Mutating a minibinder against a bacterial maltose O-acetyltransferase

The target, maltose O-acetyltransferase: MSFVRRLAYEGVLYWANRVIAKTPSHALRLAFYRTILGIKIGKGAYILMDAWFDTKGGIEIGAHSVINQKCRLDGRGGITMGSNVSLSAEVTILTADHDIQSPSFAGREKPVVIGDRVFVGTRAMILPGVTLGEGAVVAAGALVTKDVAPYTIVAGVPAKPIGERSRDLTYTLDYGRLLW

The starting binder, 71 residues long: SEELDKMTTEEKKAKARRLIREGMETMDNGEEISAEAFTETMIVGAQAILEGGDADLMLEVMAFLKKVLAQ

Predicted complex (target, then binder):
């Protein structure tokens, strides 16, 4: 890859994270994310201000899902998110790390998969390779290091099951914001 | 830069549009935009948008970035 193409790639990420993220027009933000960053965004999905993306592409967001303010989405290893997912403010999803036992400090990437109607609380962190089953709930501030079964509530650092959620969930999210 | 610090928002918008036009013309001629031209366009455009907002300028920047990425 030429120096100019690398610079352009980094410049696009700078614009996404420092300019677009702070633009008070949801329609313009989504247009940039879809057409410039190549993020697949379903009908009625909503990405609020101050989102941070680690790479171009690598992310799919299902219909009516909402990404609240200041979330960080690392698409390097792939993020696949279902419909009616709610990420609260300041959630971090990571899909890349390093093998600390590797003599070369080898980089590695593992996808994160989030099922339909998952709710993730404020400031939770999801580590590479985690699957959140349909209807799962991640409590605020939790560090999720392992898969979460469907309709299971997890909390803590590291996150552990603390209960079950009702399976009778029929809601469709409608966030309705024009600027944020 | 020191020059940008002295410019009004409207002067920055005008400069950003000039840089975009020049960059688009370069790429339309089959030439790759220089690192200096790309960097200056990104910096001036970003400052102009963040200071005063401008939906039309934003769309121009998006068209410019789309073309750069297609090279």
């Amino acid at each position: 890859m030429s120096f100019v193409r690398r610079l352009a790639y980094e410049g696009v990420l700078y614009w996404a994270n420092r300019v677009i993220a702070k633009t008070p027009s949801h329609a313009l933000r989504l247009a940039f994310y879809r057409t410039i960053l190549g993020i697949k965004i379903g009908k009625g999905a909503y990405i609020l201000m101050d989102a941070w993306f680690d790479t171009k592409g690598g992310i799919e967001i299902g219909a009516h899902s909402v990404i609240n303010q200041k979330c960080r989405l690392d698409g390097r290893g792939g993020i696949t998110m279902g419909s009616n997912v709610s990420l609260s403010a300041e959630v971090t999803i990571l899909t890349a790390d390093h093998d600390i036992q590797s003599p070369s400090f080898a980089g590695r990437e593992k996808p994160v998969v989030i099922g339909d109607r998952v709710f993730v609380g404020t400031r939770a962190m999801i580590l590479p390779g985690v699957t959140l089953g349909e209807g799962a709930v991640v409590a605020a501030g939790a560090l999720v290091t392992k898969d979460v079964a469907p309709y299971t509530i997890v909390a803590g650092v590291p996150a552990k099951p603390i209960g079950e959620r009702s399976r009778d969930l029929t809601y469709t999210l409608d966030y309705g914001r024009l600027l944020w | 830069s020191e020059e940008l610090d002295k410019m009004t928002t409207e002067e920055k918008k005008a400069k950003a549009r000039r840089l975009i036009r020049e960059g688009m013309e370069t790429m339309d001629n089959g030439e790759e935009i220089s690192a200096e031209a790309f960097t200056e366009t990104m910096i001036v455009g970003a400052q102009a948008i963040l200071e005063g907002g401008d939906a039309d300028l934003m769309l121009e920047v998006m068209a410019f970035l789309k073309k750069v990425l297609a090279q």

The site is a largely hydrophobic, helical stretch near the target's N-terminus, including Leu7, Val12, Trp15, Val19 and Phe32. The binder meets it mainly with its third and fourth helices. All structures and changes in binding here are computed, not measured. Each variant is compared with the baseline, the best design up to that point.

The L69R mutant should bind the target less avidly than the baseline. Leu69, in the binder's fourth helix, rests on the target's Val12. Arginine brings a charge to this greasy contact, a plausible cost, but the mutant's modelled placement is too uncertain to read contacts from.

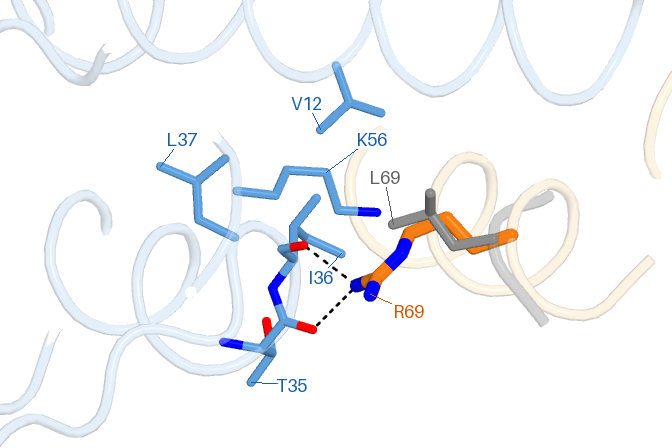
L69R near the target's Val12, Ile36 and Lys56, with the old side chain gray, the new one orange and target residues blue. Throughout, dashed lines are the polar contacts of just the one model drawn; only those that persist from model to model count as bonds in the text.

The I49M substitution is predicted to enhance affinity. Both side chains reach from the binder's third helix to the target's Trp15. Elsewhere, binder Leu65 gains the target's Val12, while binder Met58 loses Thr23. Unbranched, flexible methionine may fit the indole ring better than isoleucine does. I49M joins the baseline.

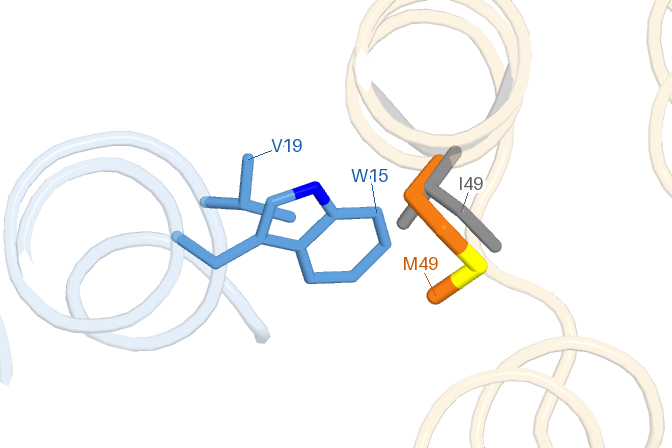
I49M beside the target's Trp15 and Val19.

Relative to the baseline, K66Q makes the modelled interaction neither stronger nor weaker. Lysine and glutamine both lie against the target's Ile36 from the fourth helix, so the charge seems dispensable. Lys66 stays.

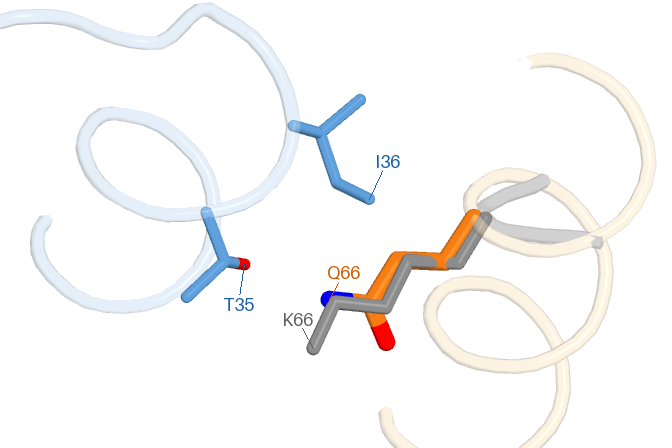
K66Q beside the target's Thr35 and Ile36.

The predicted grip of the Q71E variant neither tightens nor loosens. The binder's last residue hydrogen-bonds to the target's Arg5 through its backbone, which either amino acid can do. The added negative charge brings no evident benefit, and Gln71 remains.

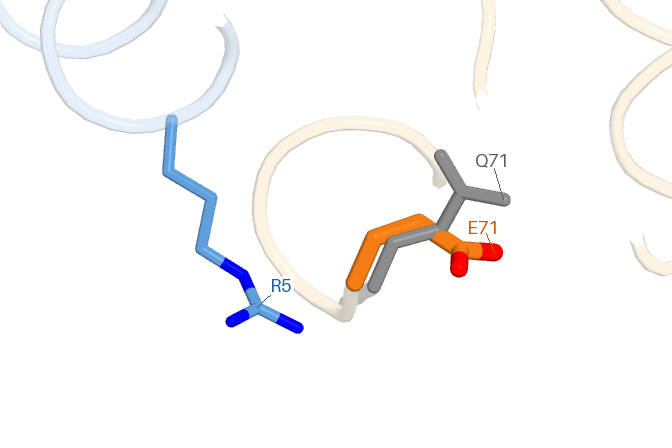
Q71E with the target's Arg5.

The M49L mutant should bind far less avidly than the baseline. Leucine still touches the target's Trp15, and binder Met58 even gains Leu28, so the contacts do not explain the drop. Branching may again make for a poorer fit than methionine offers.

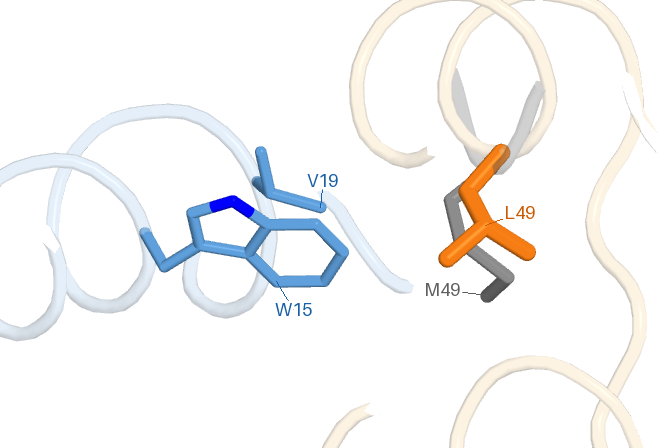
M49L next to the target's Trp15 and Val19.

The E32Q substitution is computed to be neutral for affinity. In the baseline, the binder's loop residue Glu32 hydrogen-bonds to the target's Ser2 and leans on Val4. Glutamine only grazes them, while binder Phe38 picks up the target's Gly11. The loop contacts may be worth little, or their loss may be offset. Glu32 is retained.

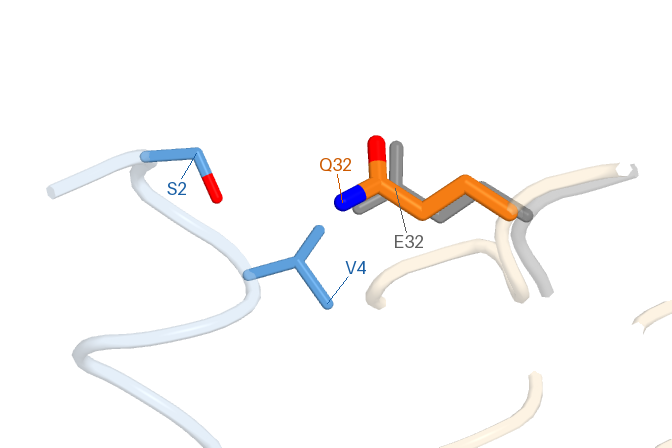
E32Q near the target's Ser2 and Val4.

Relative to the baseline, F38L makes the predicted interaction stronger. From the third helix, leucine covers the target's Leu7 and Ala8 as phenylalanine did, and binder Met42 now reaches the target's Gly11. The smaller side chain perhaps lets the helices settle closer together. F38L is carried forward.

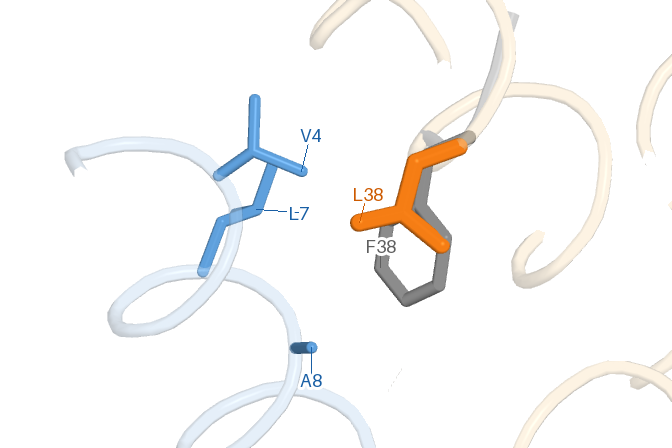
F38L with the target's Val4, Leu7 and Ala8.

The modelled grip of the M49F variant loosens. Phenylalanine meets the target's Val19 and Thr23 but gives up Trp15. A rigid ring apparently cannot lie where methionine does, and its new partners do not compensate.

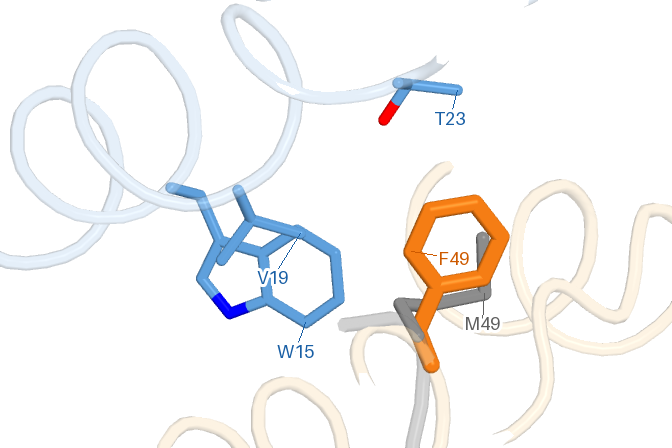
M49F among the target's Trp15, Val19 and Thr23.

The L69Y mutant is expected to bind far less avidly than the baseline. Leucine here touches the target's Tyr9 and Val12. Tyrosine keeps these, adds Ala8 and Lys56, and hydrogen-bonds to the backbone of Ala8 and Tyr9, while its own backbone bonds to Arg5. Richer contacts thus accompany a poorer result and do not account for it. As with arginine, a larger, more polar side chain may be hard to accommodate.

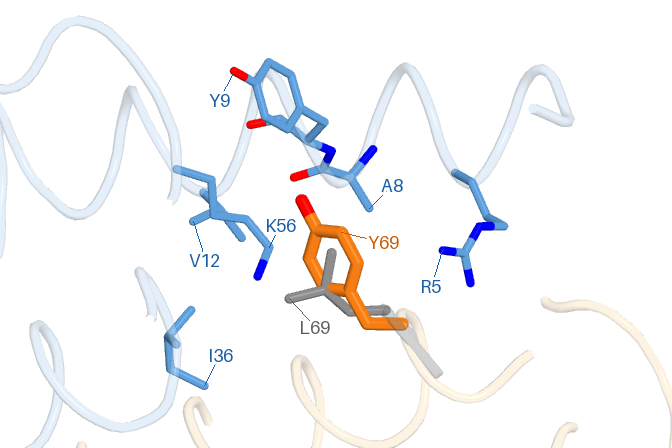
L69Y with the target's Arg5, Ala8, Tyr9, Val12, Ile36 and Lys56.

The G53F substitution enhances predicted affinity. Gly53, in the loop between the binder's third and fourth helices, has no lasting contact with the target. Phenylalanine spreads over the target's Thr23, Pro24, Ser25 and Leu28. Binder Met58 also regains Thr23, though binder Leu65 loses Ile36. Burying previously unused surface is the likely benefit, and G53F enters the baseline.

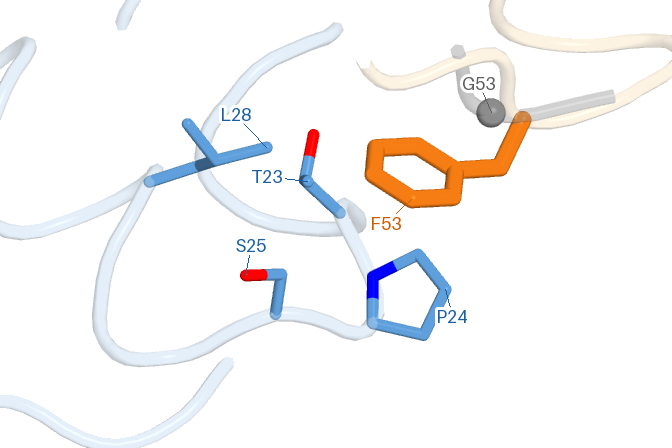
G53F with the target's Thr23, Pro24, Ser25 and Leu28.

Relative to the baseline, M62A makes the computed interaction much weaker. Met62 extends from the fourth helix onto the target's Ala31 and Phe32, whereas alanine only brushes Phe32 and Ile36. The binder's Met58, Leu65 and Lys66 find extra contacts, but these seem unable to make up for the hydrophobic bulk removed.

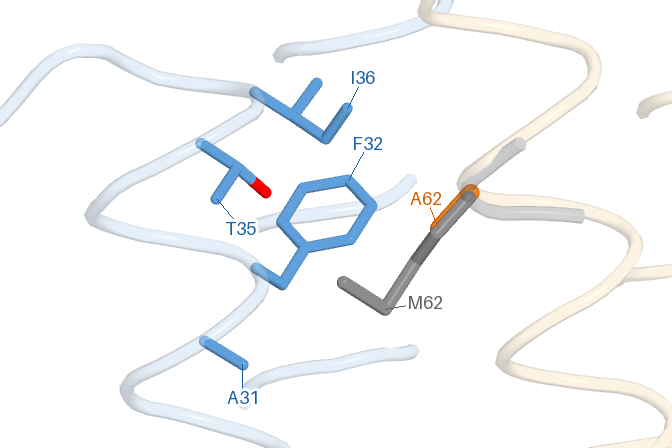
M62A facing the target's Ala31, Phe32, Thr35 and Ile36.

The grip of the V61L variant is predicted to loosen. Valine and leucine both touch the target's Trp15 from the fourth helix. With leucine, binder Met58 loses the target's Thr23, while binder Lys66 and Leu69 gain Ile36 and Ala8. The extra carbon may nudge the helix out of its preferred position.

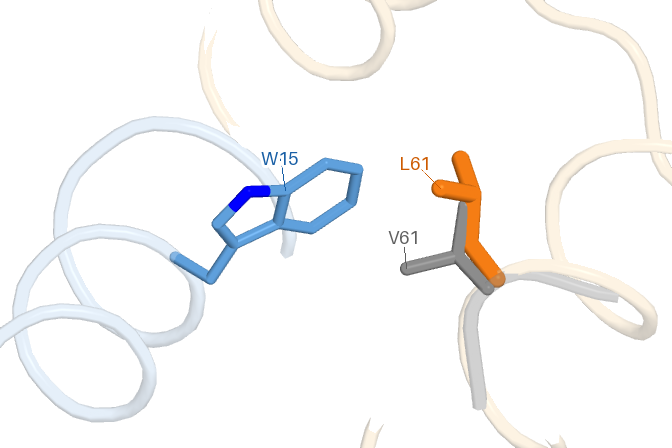
V61L beside the target's Trp15.

The M42H mutant should bind much less avidly than the baseline. Met42, in the third helix, lies along the target's Gly11 and Trp15, and its backbone hydrogen-bonds to Trp15. Histidine keeps Gly11 and makes its own hydrogen bond to Trp15, but loses the nonpolar contact with that ring, and other contacts shift around it. A polar ring appears to be a poor replacement for methionine here.

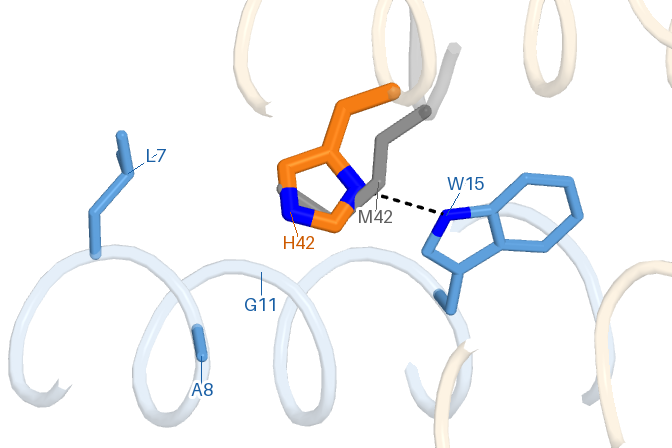
M42H with the target's Leu7, Ala8, Gly11 and Trp15.

The A46V substitution reduces modelled affinity. Ala46, a helical turn beyond Met42, sits against the target's Trp15, and valine reaches Tyr14 and Val19 as well. However, binder Met42 loses both its hydrogen bond and its packing with Trp15, and binder Leu50 loses Val19. The added bulk probably props the third helix away from the target.

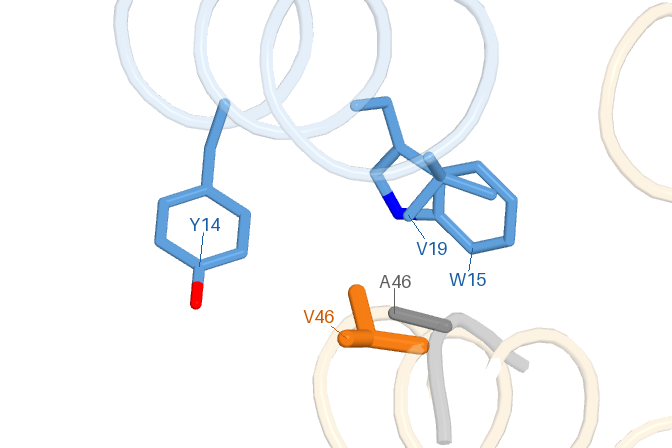
A46V beside the target's Tyr14, Trp15 and Val19.

Relative to the baseline, G45Y makes the predicted interaction far weaker. Gly45, also in the third helix, scarcely meets the target's Trp15. Tyrosine contacts it directly, but the binder's Ala46 and Met49 both lose it. This suggests that the glycine leaves room the tryptophan needs.

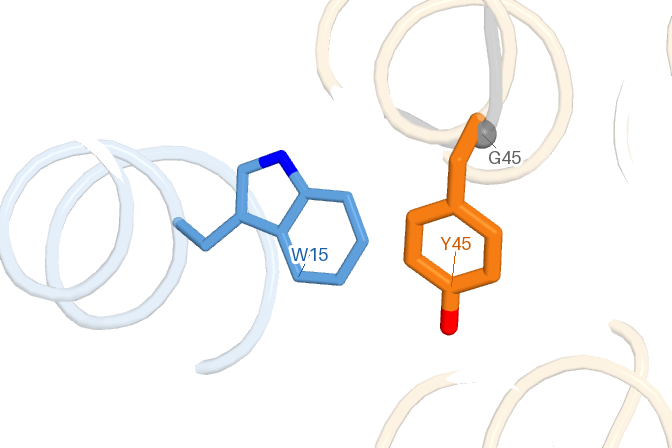
G45Y next to the target's Trp15.

The computed grip of the A46P variant loosens. Like valine, proline adds the target's Tyr14 and Val19 to the Trp15 contact, and again the backbone hydrogen bond from binder Met42 to Trp15 disappears. Proline can also distort a helix, but crowding would explain both mutations at this position.

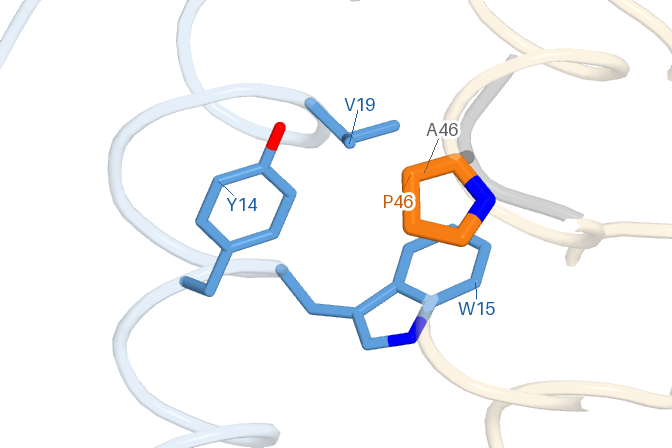
A46P with the target's Tyr14, Trp15 and Val19.

The best design overall carries F38L/I49M/G53F. It is predicted to bind far more strongly than the starting binder, and its interface is modelled with confidence.

Its sequence: SEELDKMTTEEKKAKARRLIREGMETMDNGEEISAEALTETMIVGAQAMLEGFDADLMLEVMAFLKKVLAQ

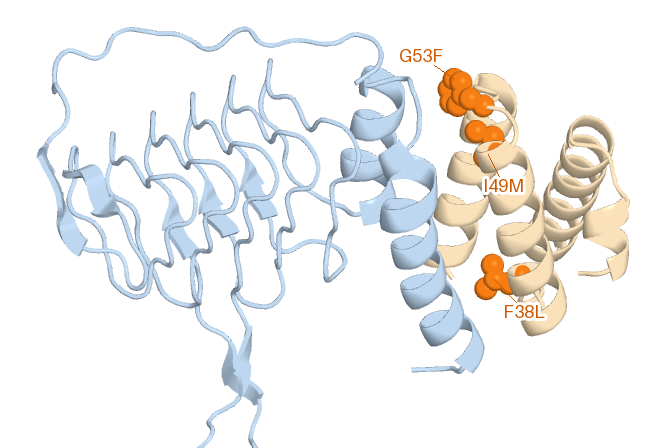
The whole final complex, with the target pale blue, the binder pale orange and the side chains that differ from the start as orange spheres.

The predictions favor a binder that encloses the target's Trp15 with closely fitted nonpolar side chains. On the binder, that means methionine at 42 and 49, valine at 61, and small residues at 45 and 46, where glycine and alanine appear to preserve the backbone hydrogen bond from Met42 or the packing around the ring. Binder Met58 also lines this pocket, though it was never varied.

Around that core, the predictions favor leucine at binder position 38 against the target's Leu7 and Ala8, a long hydrophobic residue at 62 against Ala31 and Phe32, leucine at 69 against Val12, and phenylalanine at 53 over the patch from Thr23 to Leu28. Binder positions 32, 66 and 71 tolerate the polar swaps tried, with no predicted gain.

The changes to avoid on the binder are added bulk at 45, 46 or 61, branched or aromatic residues at 49, shortening at 62, and polar or charged side chains at 42 or 69. In these models, a new contact is most promising where it covers vacant surface and leaves the fit around the target's Trp15 intact.